# Designing a minibinder against a CBS domain-containing protein

The target is a CBS domain-containing protein from Actinomycetes.

Target sequence: MRITDVINHKGSSVVTAGPDQDLAHLVRLLTEHNIGAVVIAGPDGSVAGIAGERDVVRALAAYGSEALSHPISDVMAAEVRTVAMDDDLTDVAASMTELRVRHMPVLVDSQLAAIVSIGDIVKEPHRRPAERDGVPDQLRARATCPHVTCLSDRIDG

Starting binder sequence: GPDEDEDDEDTELIMKAMRNLSEAAKENKKIKEIFLPLLTIFERLAKGNEELQAYIKYIKKSLKSS

The two are predicted to dock like this:
Amino acid sequence: MRITDVINHKGSSVVTAGPDQDLAHLVRLLTEHNIGAVVIAGPDGSVAGIAGERDVVRALAAYGSEALSHPISDVMAAEVRTVAMDDDLTDVAASMTELRVRHMPVLVDSQLAAIVSIGDIVKEPHRRPAERDGVPDQLRARATCPHVTCLSDRIDG
Amino acid sequence: GPDEDEDDEDTELIMKAMRNLSEAAKENKKIKEIFLPLLTIFERLAKGNEELQAYIKYIKKSLKSS
């Protein structure tokens, strides 16, 4: 399975912030979007770093509420490994483990296209297309409706 | 292993961050407004520590009622 399979499932939207924006802005992004990390984009759109929930907690423990006004660049990880859409999930997960990182930006033609997490990769199951509801074959034996709008009215009726 | 060390460190960091914020939130409206989002972050990081999660949820409820 490839990174593109994960992105197709979770979506390709990516949340970014600037390195000069403050930690309070980072906190709002993390919680508003229900995500564990944000890609930090430089003025030219390049990946400048990545910052996440643990970076926020560490800063608050060290500096108190004053940390919320510090720039994101003070807490972000500036050395960021990136991946491509056609990279293998097993290889990416191994890289995350080896580098001890939980998130990697996804680049397409050197442009930020998405972000992937270790949680996204492990949630991507070894998924079969099989329906496991145990629907009786008798229902499947009848001809399928050629139009999407006609099926359920006959069954519920 | 490293997961065990990480859990202990996370608990201590979360507790220290909460102490630092609780005092500031009482007197500062800007801190109070971001405290609920921050507690959500703390709750997520406290996964696996049910007592800490319960404490964080209690604090969240207290802030919403005020």

All structures and binding effects described here are computed predictions, not experimental measurements.

## Helix 2 and the target's nonpolar patch

The first mutation is Leu38 to Ile, in the binder's helix 2, where leucine rests against target Val27, Leu60 and Leu68. Following this mutation, the target is predicted to be bound better than by the starting design, and the mutant becomes the current lead. Ile38 keeps the same partners, while binder Ala17 gains contact with target Ala61. Isoleucine branches closer to the backbone, a shape that may seat the binder more snugly.

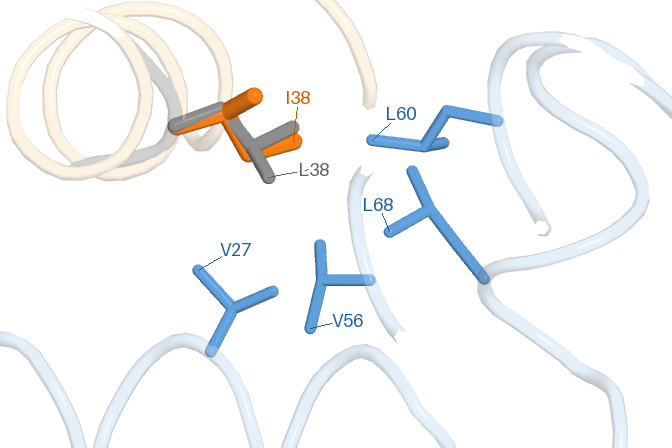
Leu38 to Ile beside target Val27, Val56, Leu60 and Leu68, with the old side chain gray, the new one orange and target residues blue. Throughout, dashed lines are the polar contacts of just the one model drawn; some don't hold up in repeat predictions, and the text doesn't count them.

The next mutant combines Ile34 to Glu, Pro37 to Thr, Ile41 to Tyr and Arg44 to Ile. The isoleucines and proline cover the target around Val27 and Thr31, while Arg44 makes hydrogen bonds around target Asn34 and a salt bridge to Glu53. This mutant is expected to bind far less avidly than the current lead. No reliable bound arrangement emerges. A charge and a bulky ring could disrupt nonpolar packing, but no single mutation can be blamed.

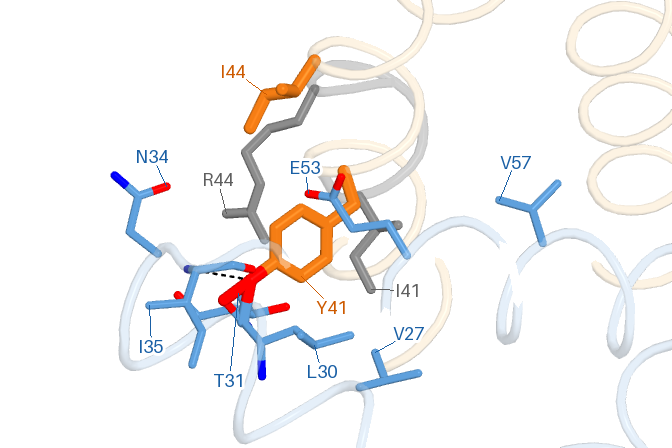
Ile41 to Tyr and Arg44 to Ile near target Val27, Thr31, Asn34 and Glu53.

## The binder's amino-terminal end

Asp10 to Asn removes a helix 1 charge that pairs with target Arg54. Of the current lead and this mutant, neither is predicted to be the better binder, so Asp10 stays. Asn10 hydrogen-bonds to the same arginine and binder Glu9 picks up a salt bridge to it, which probably compensates.

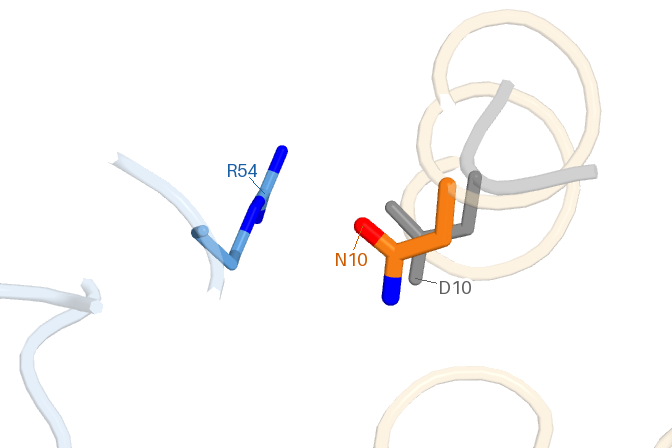
Asp10 to Asn beside target Arg54.

Gly1 to Ser alters the binder's first residue, which has no lasting contact with the target. After this change, the target is predicted to be bound about as well as by the current lead, and glycine stays. Serine also finds no steady partner. A salt bridge appears between binder Glu6 and target Arg54, without evident benefit.

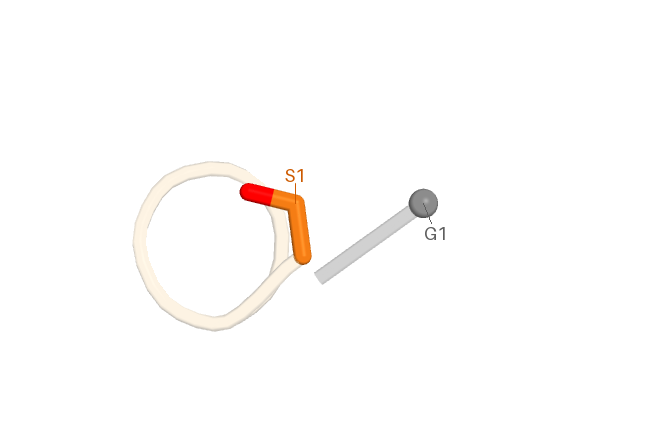
Gly1 to Ser, with the old binder overlaid on the new pose and no target residue close enough to draw.

## The face formed by both helices

Leu13 to Ile, Leu21 to Ala, Ile38 to Glu and Leu45 to Pro come together. Leu13 touches target Ala61, Leu21 meets target Leu60 and Ser65, Ile38 covers the nonpolar patch, and Leu45 lies against target Glu53, Arg54 and Val57. The mutant is expected to bind far less avidly than the current lead. Glu38 leaves the patch for target Thr31, Ala21 loses steady contact, and Pro45 only grazes target Glu53. Lost hydrophobic packing and proline's tendency to break helices may both contribute.

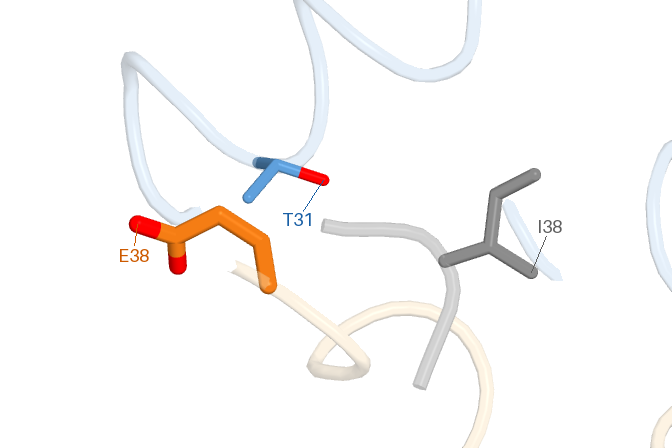
Ile38 to Glu beside target Thr31, with the old binder overlaid on the new pose.

Arg44 to Asn shortens a side chain that pairs with target Glu53 and hydrogen-bonds to target Asn34 and the backbone of Leu30 and Ile35. Between mutant and current lead, the prediction favors neither, and Arg44 remains. Asn44 touches only target Glu53, with a hydrogen bond. The arginine network may be worth less than it looks, since polar groups must give up water to bind each other.

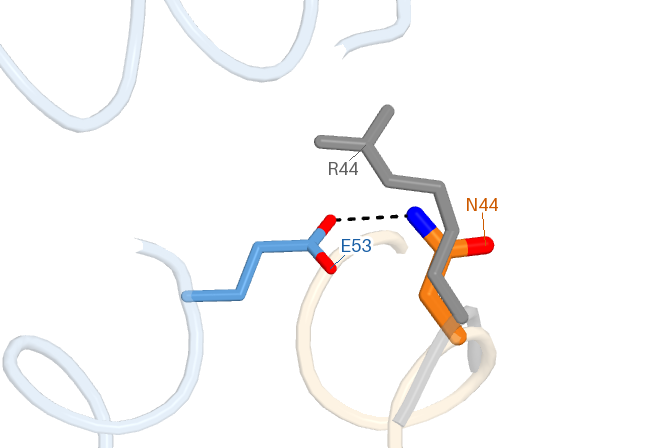
Arg44 to Asn beside target Glu53, with the old binder overlaid on the new pose.

## Helix 1 and the target around Ala61

Lys16 to Tyr replaces a flexible binder side chain that leans on target Ala61. Following this mutation, the target is predicted to be bound far worse than by the current lead. Tyr16 still touches Ala61, but binder Asn20 loses its hydrogen bond to the target's Leu60 backbone and its contact with Gly64. Binder Phe42 also loses target Leu60. The rigid ring may disturb how its neighbors sit.

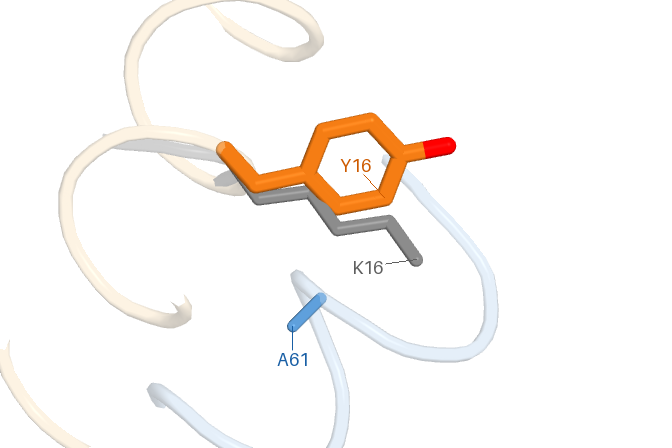
Lys16 to Tyr beside target Ala61.

Leu21 to Glu puts a charge where the binder meets target Leu60 and Ser65. This mutant is expected to bind far less avidly than the current lead. Glu21 keeps both contacts and even adds a hydrogen bond to the Ser65 backbone, so contacts alone do not explain the result. The likely cost is stripping water from a carboxylate beside a nonpolar side chain.

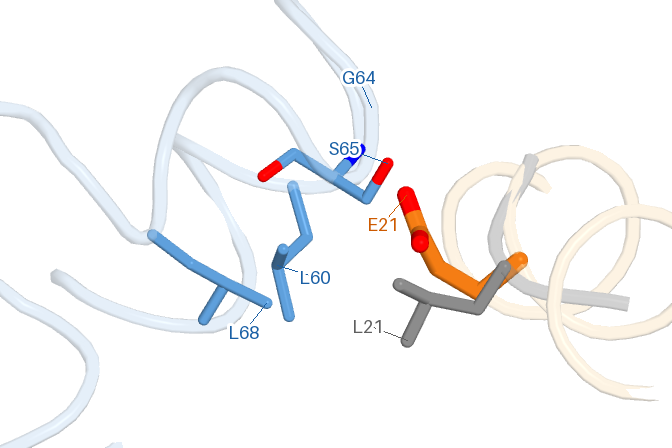
Leu21 to Glu among target Leu60, Gly64, Ser65 and Leu68.

## The middle and end of helix 2

Ile38 to Phe is paired with Leu45 to Arg. Ile38 touches target Val27, Leu60 and Leu68, and Leu45 touches target Glu53, Arg54 and Val57. Of the two designs, the better predicted binder is the current lead, by a wide margin. The binder shifts, with Phe38 now against target Val27, Thr31 and Val56, and binder Ile34 losing target Ala24 and Leu68. Arg45 lies near the positive charge of target Arg54. Crowding and repulsion are both plausible causes.

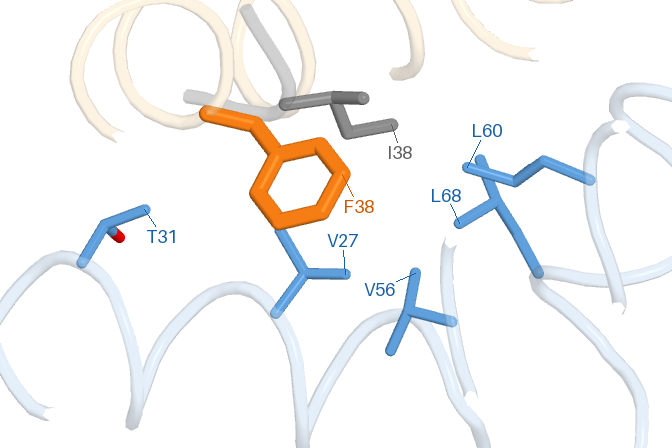
Ile38 to Phe among target Val27, Thr31, Val56, Leu60 and Leu68.

## The early turns of helix 1

Asp8 to Ala accompanies Leu13 to Asn. Asp8 has no steady partner, while Leu13 touches target Ala61. Following these mutations, the target is predicted to be bound better than by the current lead, and both are carried forward. Ala8 remains free, Asn13 still touches Ala61, and binder Phe42 loses target Leu60, so the contacts do not explain the gain. Alanine may stabilize this acidic helix, but neither mutation is tested alone.

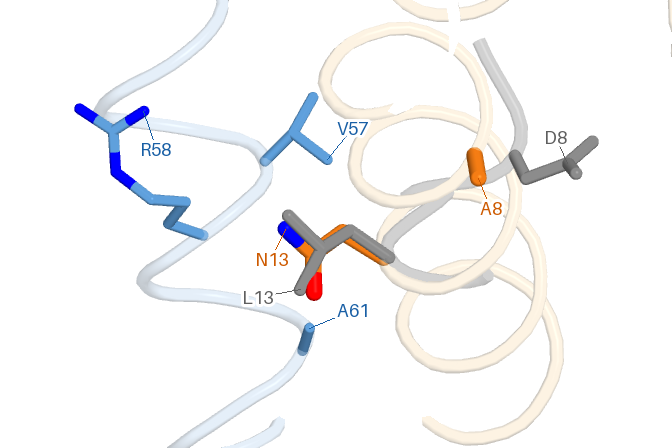
Leu13 to Asn and Asp8 to Ala with target Val57, Arg58 and Ala61, the old binder overlaid on the new pose.

Asp7 to Glu lengthens a binder side chain with no lasting target contact. The mutant is expected to bind about as the current lead does, and is not kept. Glu7 carries the same charge and likewise finds no partner, which probably explains the tie.

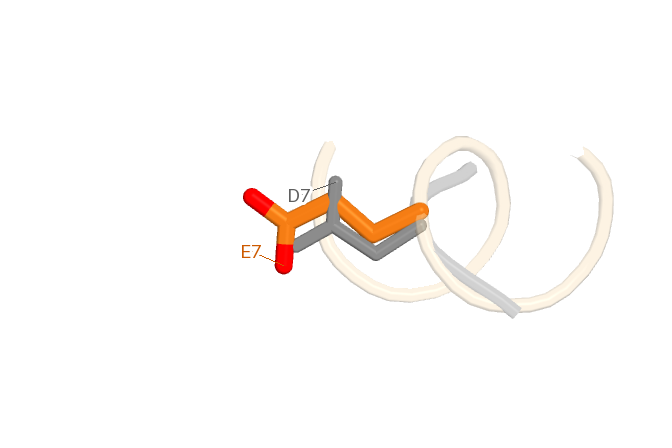
Asp7 to Glu, with the old binder overlaid on the new pose and no target residue within drawing range.

Another mutant combines Asp3 to Tyr, Glu6 to Asp, Asp7 to Phe and Asn13 to Val. The original aspartates have no steady partners, Glu6 brushes target Arg54 and Arg102, and Asn13 touches target Ala61. Of the two designs, the current lead is the better predicted binder. Val13 moves to target Val57 and Arg58, Tyr3 only skims target Thr97, and Asp6 and Phe7 hold no contact. Binder Asp10 loses its packing against target Arg54, which may contribute.

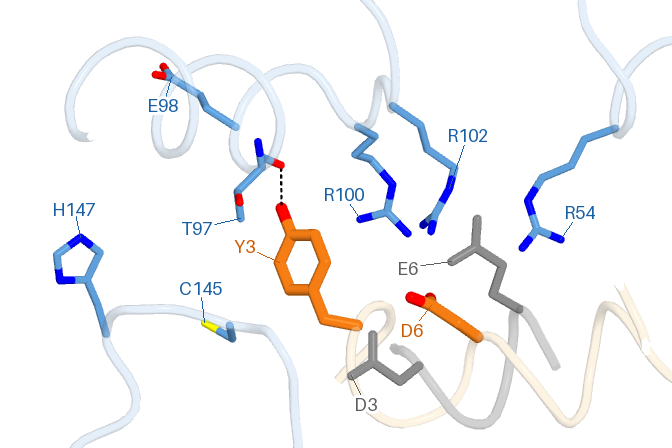
Asp3 to Tyr and Glu6 to Asp with target residues including Arg54, Thr97, Arg100 and Arg102.

## Both ends of helix 2 and their neighbors

Ile34 to Leu reshapes a binder side chain that touches target Ala24, Val27 and Leu68. With this mutation, the target is predicted to be bound worse than by the current lead. Leu34 keeps Ala24 and reaches target Arg28, but gives up Val27 and Leu68. The two isomers are similarly hydrophobic, so shape is the likely reason.

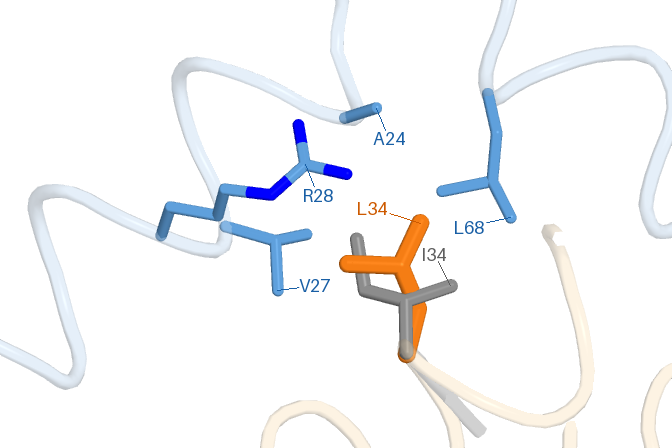
Ile34 to Leu among target Ala24, Val27, Arg28 and Leu68.

Next come Asp7 to Glu, Lys16 to Arg, Leu45 to Val and Lys47 to Arg. Lys16 touches target Ala61, Leu45 meets target Glu53, Arg54 and Val57, and the others lack steady partners. The mutant is expected to bind much as the current lead does, and is set aside. Arg16 and Val45 preserve the old contacts, while binder Ile14 and Phe42 gain target Val57 and Leu60, respectively. Each mutation conserves charge or nonpolar character, probably explaining the tolerance.

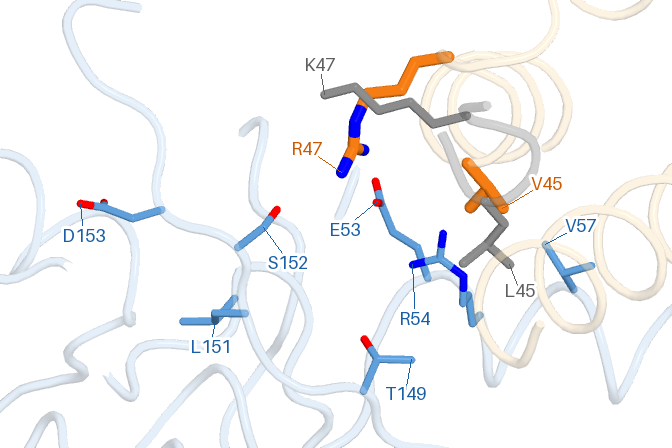
Leu45 to Val and Lys47 to Arg with target residues including Glu53, Arg54 and Val57.

Leu45 to Val returns with Asp3 to Ser, Ala17 to Leu and Ile34 to Ala. Leu45 and Ile34 have the partners just described, Asp3 has none, and Ala17 touches target Leu60. Between this mutant and the current lead, the prediction strongly favors the lead. The binder shifts, Ala34 keeps only target Leu68, and binder Val45 and Asp10 both lose target Arg54. Leu17 still meets Leu60. Since Val45 is tolerated in the previous mutant, lost bulk at position 34 or added bulk at 17 seems the likelier cause.

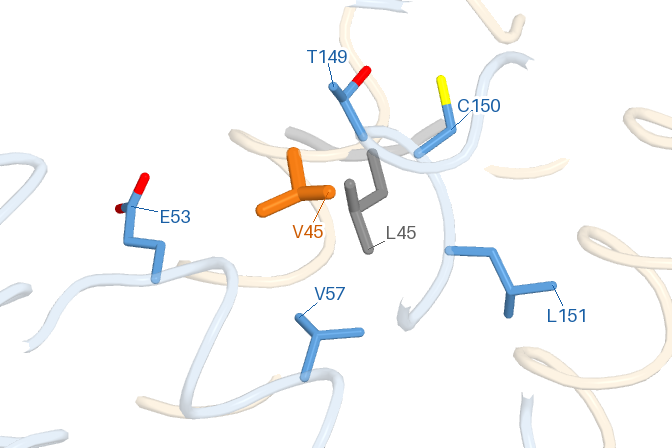
Leu45 to Val with target residues including Glu53 and Val57, the old binder overlaid on the new pose.

## The surface around target Leu60 and Glu53

Glu6 to Tyr, Leu21 to Lys, Phe42 to Ile and Leu45 to Trp are made together. Glu6 grazes target Arg54 and Arg102, Leu21 touches target Leu60 and Ser65, and Phe42 and Leu45 share target Val57. Following these mutations, the target is predicted to be bound far worse than by the current lead. The binder cannot be placed with confidence, so its contacts are unknown. A charge at position 21 is again suspect, as is the large ring at 45.

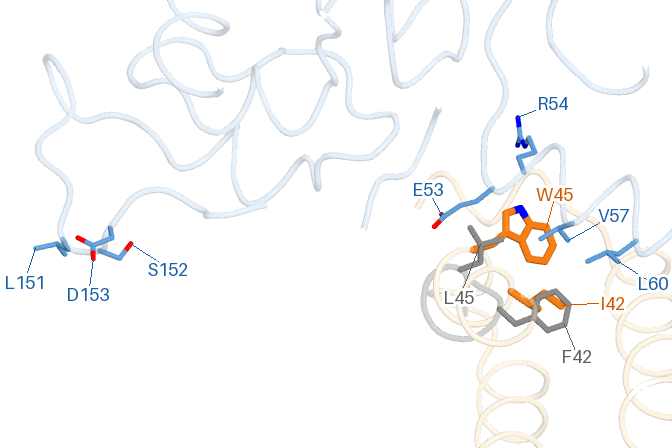
Leu45 to Trp and Phe42 to Ile near target Glu53, Arg54, Val57 and Leu60.

Gly1 to Ser now joins Asn20 to Leu, Ser22 to Thr and Pro37 to Leu. Asn20 hydrogen-bonds to the target backbone at Leu60 and Ala61 and touches Gly64, Pro37 rests on target Thr31, and the others have no steady contact. This mutant is expected to bind more avidly than the current lead, and replaces it. Leu20 stays against target Gly64, binder Lys16 gains a hydrogen bond to the target's Ala61 backbone, and Leu37 reaches target Arg28. Ser1 and Thr22 remain free. Nonpolar packing and removal of a helical proline may help, though the credit cannot be divided.

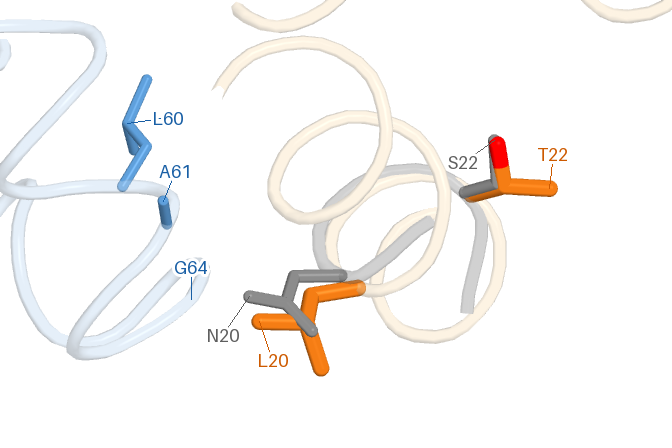
Asn20 to Leu and Ser22 to Thr with target Leu60, Ala61 and Gly64.

Arg44 to His replaces a side chain that hydrogen-bonds to target Asn34 and forms a salt bridge with target Glu53. Neither mutant nor current lead is the better predicted binder, so arginine stays. His44 lies against Glu53 and hydrogen-bonds to it, suggesting, as asparagine does, that a polar partner suffices here.

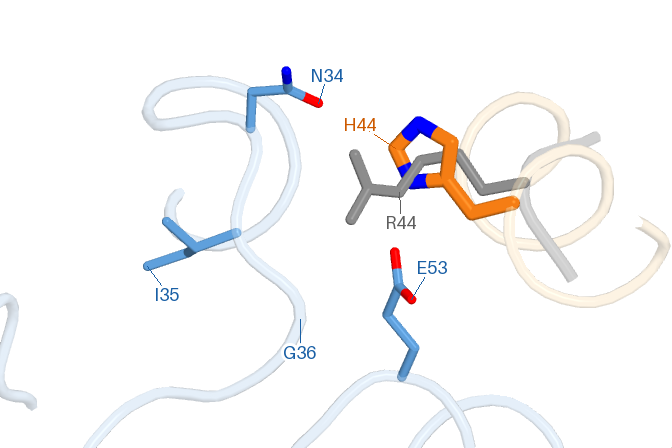
Arg44 to His beside target Asn34, Ile35, Gly36 and Glu53.

## The interface as a whole

The best design carries Gly1 to Ser, Asp8 to Ala, Leu13 to Asn, Asn20 to Leu, Ser22 to Thr, Pro37 to Leu and Leu38 to Ile. It is predicted to bind far better than the starting design, with a confidently modelled interface.

Final binder sequence: SPDEDEDAEDTENIMKAMRLLTEAAKENKKIKEIFLLILTIFERLAKGNEELQAYIKYIKKSLKSS

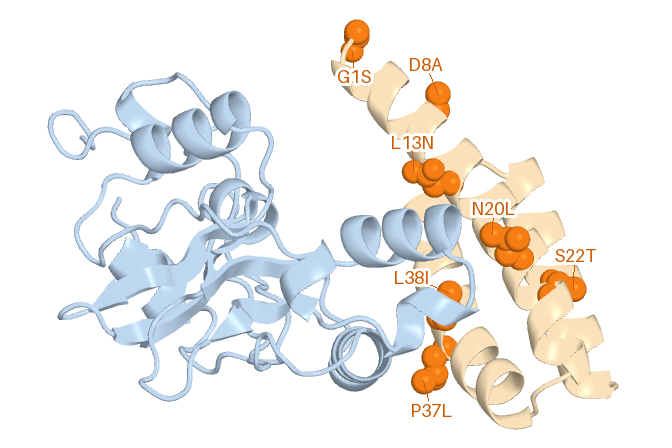
The final complex, with the target pale blue, the binder pale orange and side chains that differ from the start as orange spheres.

The predictions favor a closely fitted nonpolar face over target Val27, Val57, Leu60 and Leu68. On the binder, isoleucine is preferred to leucine at positions 34 and 38, and leucine to glutamate at 21. Ala17, Ile41, Phe42 and Leu45 complete this face, although none is tested alone, and valine can be tolerated at 45.

Around that core, the predictions favor a flexible, positive residue at binder position 16 and accept either charged or neutral hydrogen-bonding partners at 10 and 44, facing target Arg54 and Glu53. Binder Ala8 and Asn13 are favored as a pair, and Leu20 and Leu37 as part of a larger set. The predictions argue against charge at position 21 and tyrosine at 16. Less directly, through combined mutants, they also discourage glutamate or alanine at 34, glutamate or phenylalanine at 38, and proline, arginine or tryptophan at 45.